Nanobody mutations against a bacterial rhodanese domain-containing protein

The target, a bacterial rhodanese domain-containing protein: MTKWILILGLLFSSLAAHAGLNNISNQELQQLLDQGVPIIDVRRPEEWKQTGVVEGSHLMTFFDKKGNYDVRKWLQGLSEIADQDEPFILICRTGNRTEIIGRFLANKLKFGQVYNVEKGITHWISKGNPVVK

The starting nanobody, numbered sequentially along the chain: QVQLQESGGGLVQAGGSLRLSCAASRSDYAIFRANWYRQPPGMQRELVATIDLDEDTKYADSVKGRFTISRDRARNTVYLQMNSLKPEDTGVYYCNALFLTGDDLGRPNYWGQGTQVTVSS

Backbone model:
Amino acid sequence: MTKWILILGLLFSSLAAHAGLNNISNQELQQLLDQGVPIIDVRRPEEWKQTGVVEGSHLMTFFDKKGNYDVRKWLQGLSEIADQDEPFILICRTGNRTEIIGRFLANKLKFGQVYNVEKGITHWISKGNPVVK
Amino acid sequence: QVQLQESGGGLVQAGGSLRLSCAASRSDYAIFRANWYRQPPGMQRELVATIDLDEDTKYADSVKGRFTISRDRARNTVYLQMNSLKPEDTGVYYCNALFLTGDDLGRPNYWGQGTQVTVSS
């Protein structure tokens, strides 16, 4: 009994030992959402209007249409959502923007638990998962 | 530093097809936006097609329906498929890319050296 509990705890610690950006599937996204992990949609407002968003998403545009950004202002927004060691999820249309943003946060700024929805909200929707408008 | 290498140019008869490639020398520099420009003989360089990180595209009116810009993220390469070529498509074709580095979010902009496309009548 006790040995099995310790082994399970070590397995969870093993998963956390893969620091850096964590690319996640739709199933893993749902699991993290069920745990109350905050999700940040980094798309532009017109994209949110077009598709809807995952329920509970913090809507925080990173890149404007021309590719400009203000990382300091964006990080101020992030600080209201998660501390450096707390988990959070990034989502965009296809996972491409958030893969780059997530690597910066994890590797340069040393955020400990950064999750990227690998195929974005497009894949989430294509599998029949819910969004809200 | 990043280098852009164009290939696929050449001589083709009117109505023919060519596929241009533009390969980035570094895989860790994501292409945020890539453009194909062309410079017809004796004329100024003009924008032909654009593709961004999300694969949204724009085309010059003169090539819509005939040219297709695309990308391969794994190869960090941008393509221009040119169908139904006309003599007025003749020129030097240049690849231009705005990159986005993952480590510091730098945005270096680079140009290729160009590849000649000649469409004979």

All structures and binding outcomes described here were computed, not measured.

The first design made D104S in the nanobody's CDR3, where the aspartate only grazed the target's F104. Predicted binding was weaker, and the starting sequence remained the template. The serine variant could not be placed reliably on the target, and so marginal an original contact does not explain why.

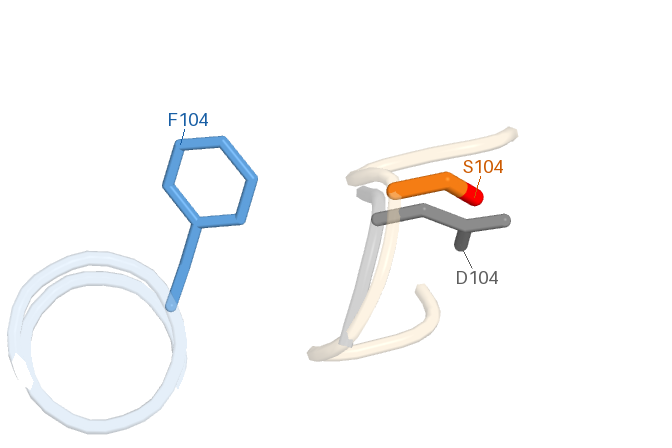
D104S near target F104, with the old side chain in gray, the new one in orange and the target in blue. Dashes in these pictures mark polar contacts in a single prediction; only those that persist from model to model count as bonds in the text.

Next came D54N+D103Q. In CDR2, D54 packed and formed a salt bridge with target R97 and made a backbone hydrogen bond to R93, though it lay near the like-charged E47. D103, in CDR3, brushed the target's F104 and K108. The pair was predicted to impair binding and gave no dependable pose. Losing the salt bridge is a plausible cause, but the mutations were not separated.

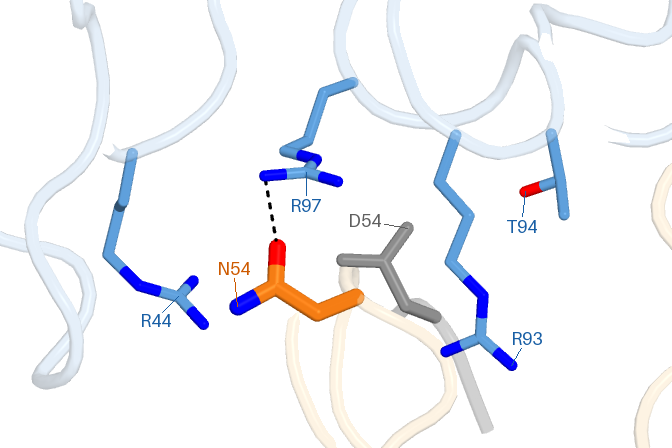
D54N with target R44, R93, T94 and R97.

A30M lengthened a CDR1 alanine that rested against target I100. This design was inferior by the score, with no convincing placement. The alanine's methyl group may already have filled the space available against that helix.

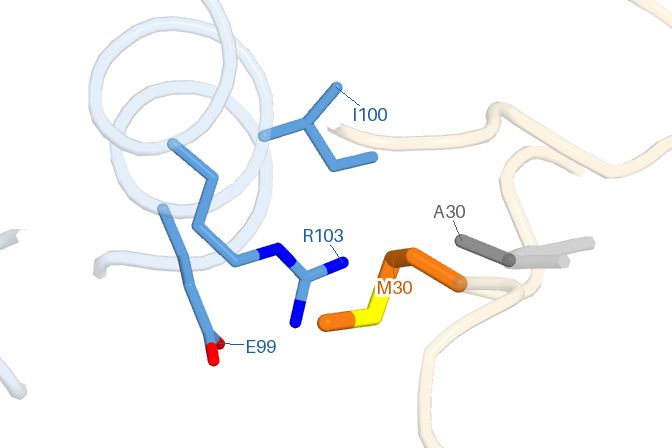
A30M with target E99, I100 and R103.

R33K+L105V altered two loops. R33, in CDR1, hydrogen-bonded to the backbone of target K66, while L105, in CDR3, packed against the target's F62, Y69 and F104 and made a backbone hydrogen bond to Y69. Predicted binding was essentially unchanged, and the template was retained. K33 had no persistent partner and V105 only skimmed Y69. The nanobody shifted, pulling its L53 off target N96 and I100 and bringing its Y29 and R26 up to target K108. Packing and a hydrogen bond from Y29 may have offset the losses, despite the like charge of R26.

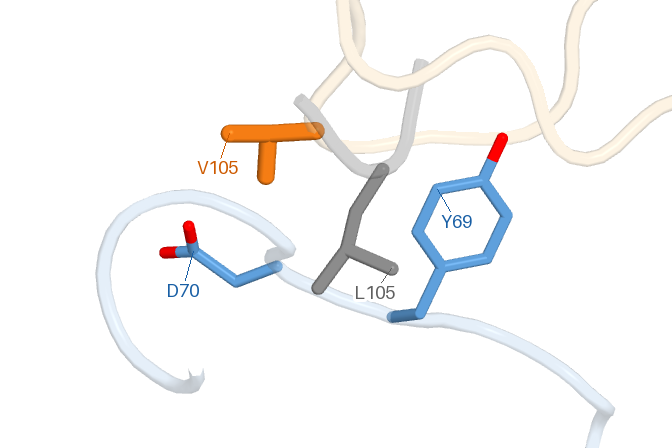
L105V with target Y69 and D70, the old binder superposed on the new pose.

D54Y put an aromatic ring in place of the aspartate that engaged target R93 and R97. It was predicted to weaken binding. No reliable complex emerged, consistent with a bulky, neutral residue being a poor substitute for a compact carboxylate among arginines.

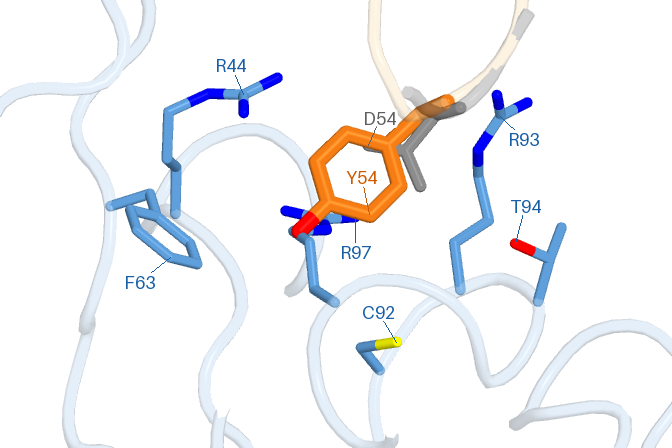
D54Y with target R44, F63, C92, R93, T94 and R97, the variant superposed on the earlier pose.

L53I changed the neighboring CDR2 leucine, which lay against the target's N96, R97 and I100 and made a backbone hydrogen bond to N96. This was predicted to improve binding, and it became the template. Isoleucine kept the hydrogen bond and the packing on N96 and R97, but no contact was gained to account for the result. Its beta-branch might suit the local shape or steady the loop.

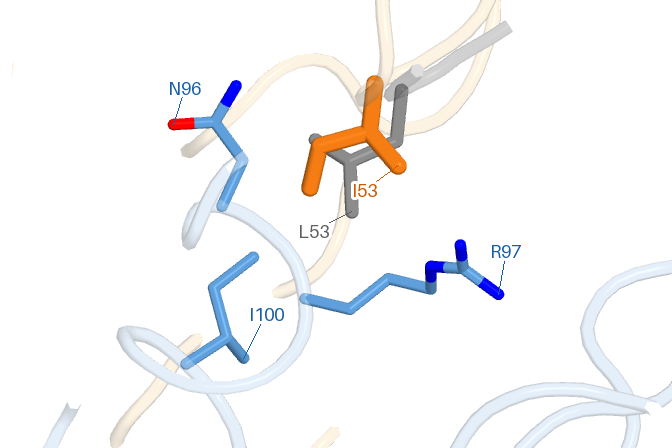
L53I with target N96, R97 and I100.

D54T was made on this template, in which the aspartate packed on target R93, hydrogen-bonded to T94 and paired with R97. Predicted binding weakened. The nanobody adopted another pose, leaving the threonine loosely beside the target's F63, Y69 and I100. With asparagine, tyrosine and threonine all appearing in inferior designs, the negative charge seemed important for positioning CDR2.

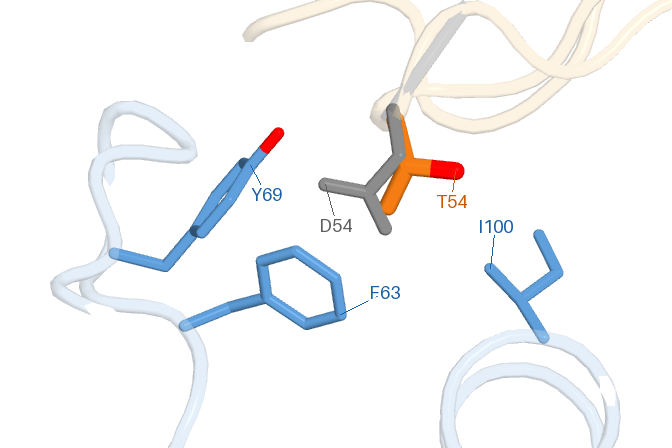
D54T with target F63, Y69 and I100, the old binder superposed on the new pose.

A30P introduced a rigid ring where the CDR1 alanine met target I100. By the score, it was inferior to the template. Proline reached the target's R103 and F104 as well as I100, but the binder moved. Its Y29 and R26 approached target K108, while its I53 left N96 and its L100 left F63. As with methionine, a larger residue here seemed hard to accommodate without disturbing the rest of the interface.

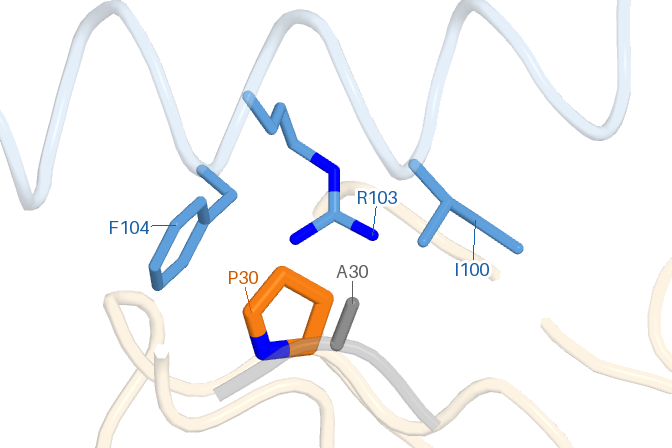
A30P with target I100, R103 and F104, the old binder superposed on the new pose.

R107N shortened a CDR3 arginine that lay along the target's N68 and Y69, hydrogen-bonding to N68 and to the backbone of G67. The mutation was predicted to impair binding. Asparagine made no lasting contact with the target. Although it can form hydrogen bonds, it presumably lacked the reach to make them with this loop.

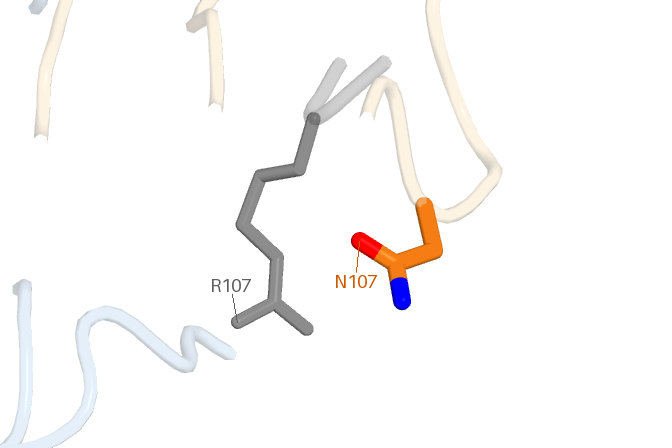
R107N, the old binder superposed on the new pose, with no target residue near enough to draw.

A30V+L105F enlarged both the alanine on target I100 and the leucine lodged among target F62, Y69 and F104. Predicted binding was much weaker, and the variant had no trustworthy pose. Crowding at position 30 would agree with the methionine and proline results, but the phenylalanine could just as well have contributed.

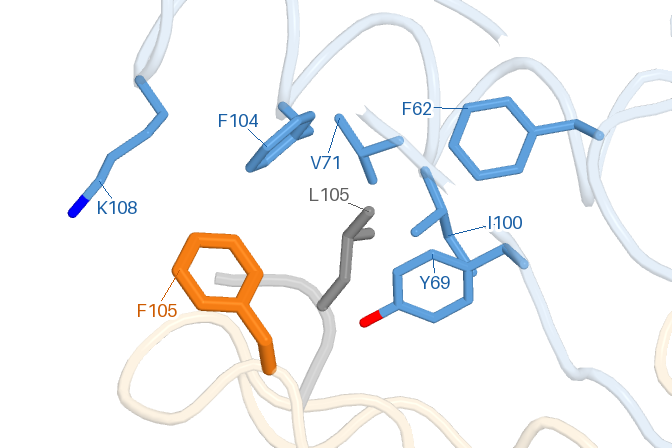
L105F with target F62, Y69, V71, I100, F104 and K108, the variant superposed on the earlier pose.

In F32Q+D56Y, the residues replaced were a CDR1 phenylalanine packed against target F63 and G67 and a CDR2 aspartate salt-bridged to target R93. The combination was predicted to weaken binding. The nanobody sat differently, with Q32 still on F63 and hydrogen-bonded to the G67 backbone, but Y56 over at the target's N107 and K108. Giving up the aromatic contact, the charge pair or both may have released the original orientation.

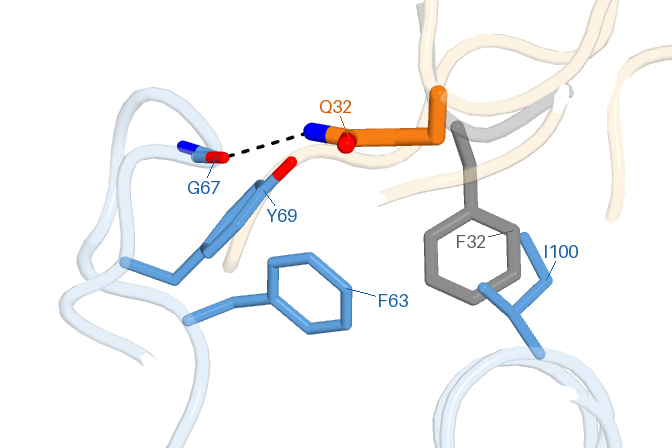
F32Q with target F63, G67, Y69 and I100, the old binder superposed on the new pose.

D104L returned to the CDR3 aspartate, which in this template lightly touched the target's Y69 and F104. Predicted binding was stronger, so the mutation was carried forward alongside L53I. The leucine packed against target F62, Y69 and F104 and made a backbone hydrogen bond to Y69, taking over the F62 and Y69 contacts from the binder's L105. The loop apparently rearranged to seat position 104 in this aromatic patch, which would suit leucine better than either aspartate or serine.

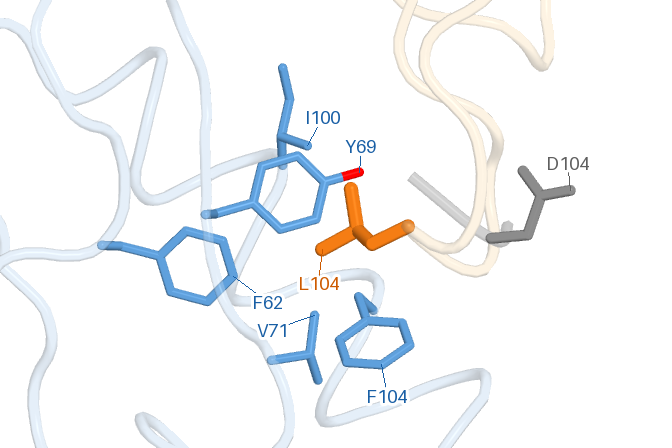
D104L with target F62, Y69, V71, I100 and F104.

I53T made a smaller, polar residue of the isoleucine, which now packed against the target's N96, R97 and I100. The design scored as inferior. Threonine preserved the backbone hydrogen bond to N96 and the contact with R97 but lost the packing on N96 and I100. Since it too is beta-branched, branching alone was evidently not enough, and the nonpolar bulk shared by leucine and isoleucine probably mattered.

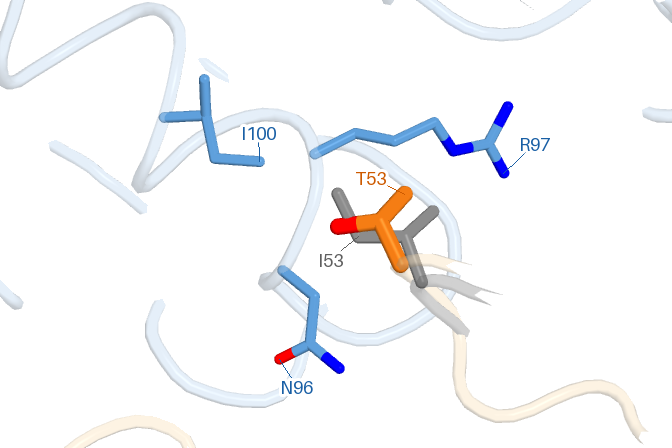
I53T with target N96, R97 and I100.

D56R reversed the charge of the CDR2 residue paired with target R93. This was predicted to impair binding. The new arginine still packed against R93, but it brought a positive charge close to both that residue and target R44. An attraction had most likely been traded for repulsion.

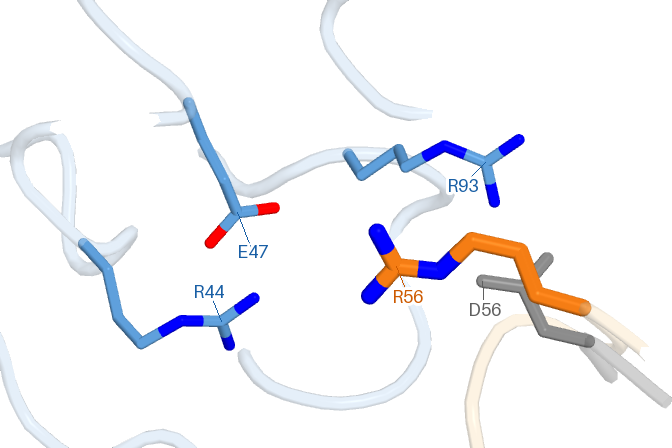
D56R with target R44, E47 and R93.

D103Y+L104N changed adjacent CDR3 residues. D103 made only glancing contact with the target's F104 and K108, whereas L104 occupied the patch formed by F62, Y69 and F104. The design was far inferior by the score. Y103 found packing on target V71, F104 and L109, but N104 hardly reached Y69, and the binder's R107 also came off that tyrosine. A polar residue at 104 probably cost more than Y103 could repay, though neither mutation was tested alone.

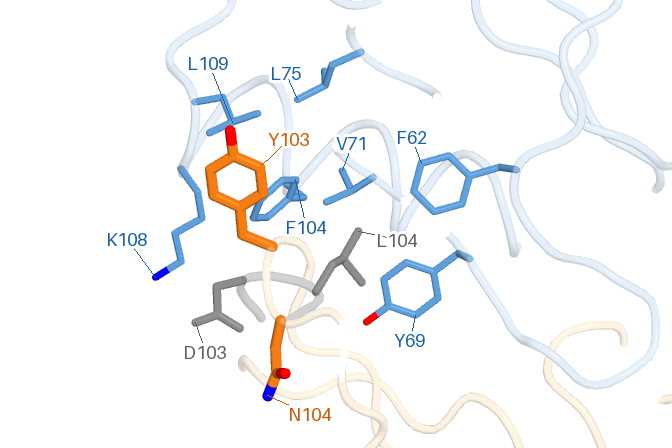
L104N and D103Y with target F62, Y69, V71, L75, F104, K108 and L109.

E55G+L100I combined a change to a CDR2 glutamate that had no consistent target contact with one to a CDR3 leucine packed against the target's F63, Y69 and I100. Together they were predicted to strengthen binding, and both entered the template. G55 likewise stayed clear of the target, and the new isoleucine kept the leucine's partners. Elsewhere, the binder's L104 gained packing on target V71, while I53 lost its backbone hydrogen bond to N96. A better-seated CDR3 or a more pliable CDR2 turn could be responsible, and the credit cannot be given to either mutation.

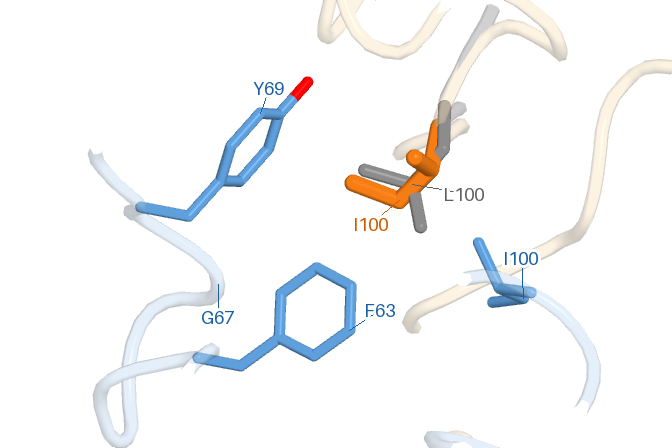
L100I with target F63, G67, Y69 and I100.

G106K added a long, charged side chain to a CDR3 glycine at the edge of target Y69. Predicted binding was weaker, and the template stood. Lysine made the same faint contact, so the contacts offer no explanation. Perhaps the loop needed glycine's backbone freedom between L104 and R107.

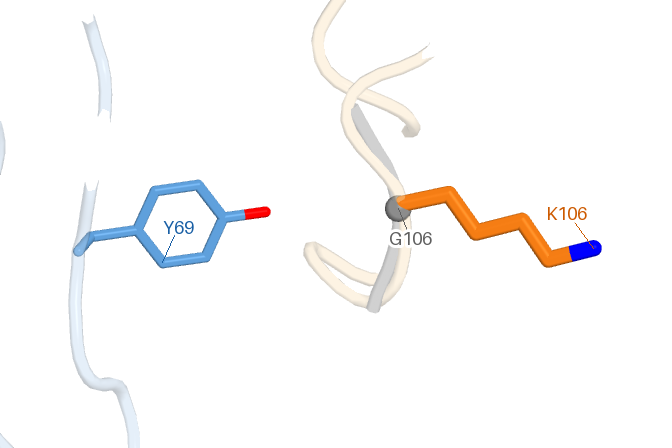
G106K beside target Y69.

The best design overall was therefore L53I+E55G+L100I+D104L, with a confidently modelled interface and far stronger predicted binding than the starting nanobody.

Its sequence: QVQLQESGGGLVQAGGSLRLSCAASRSDYAIFRANWYRQPPGMQRELVATIDIDGDTKYADSVKGRFTISRDRARNTVYLQMNSLKPEDTGVYYCNALFITGDLLGRPNYWGQGTQVTVSS

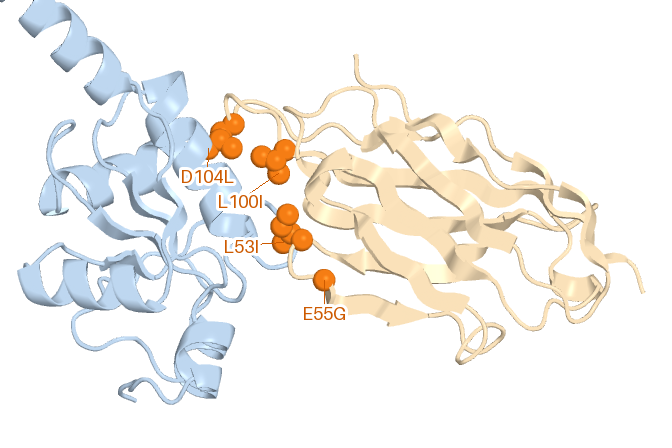
The final complex, with the target in pale blue, the binder in pale orange and the side chains that differ from the start as orange spheres.

Against this target, the predictions favor a binder that covers a hydrophobic surface and complements the basic patch beside it. On the hydrophobic side, they favor leucine at binder position 104 against target F62, Y69, V71 and F104, with a backbone hydrogen bond to Y69. The binder's I100 and F32 complete that cover around target F63, while a small A30 and a nonpolar I53 fit against the helix bearing target N96, R97 and I100. On the basic side, they favor aspartates at 54 and 56, facing target R93 and R97. The binder's long R107 secures the target's G67 to Y69 loop, and its framework R73, never varied, hydrogen-bonds to target N96. The predictions argue against enlarging position 30, putting polar residues at 53 or 104, removing or reversing the negative charge at 54 or 56, shortening R107, and replacing G106 with lysine.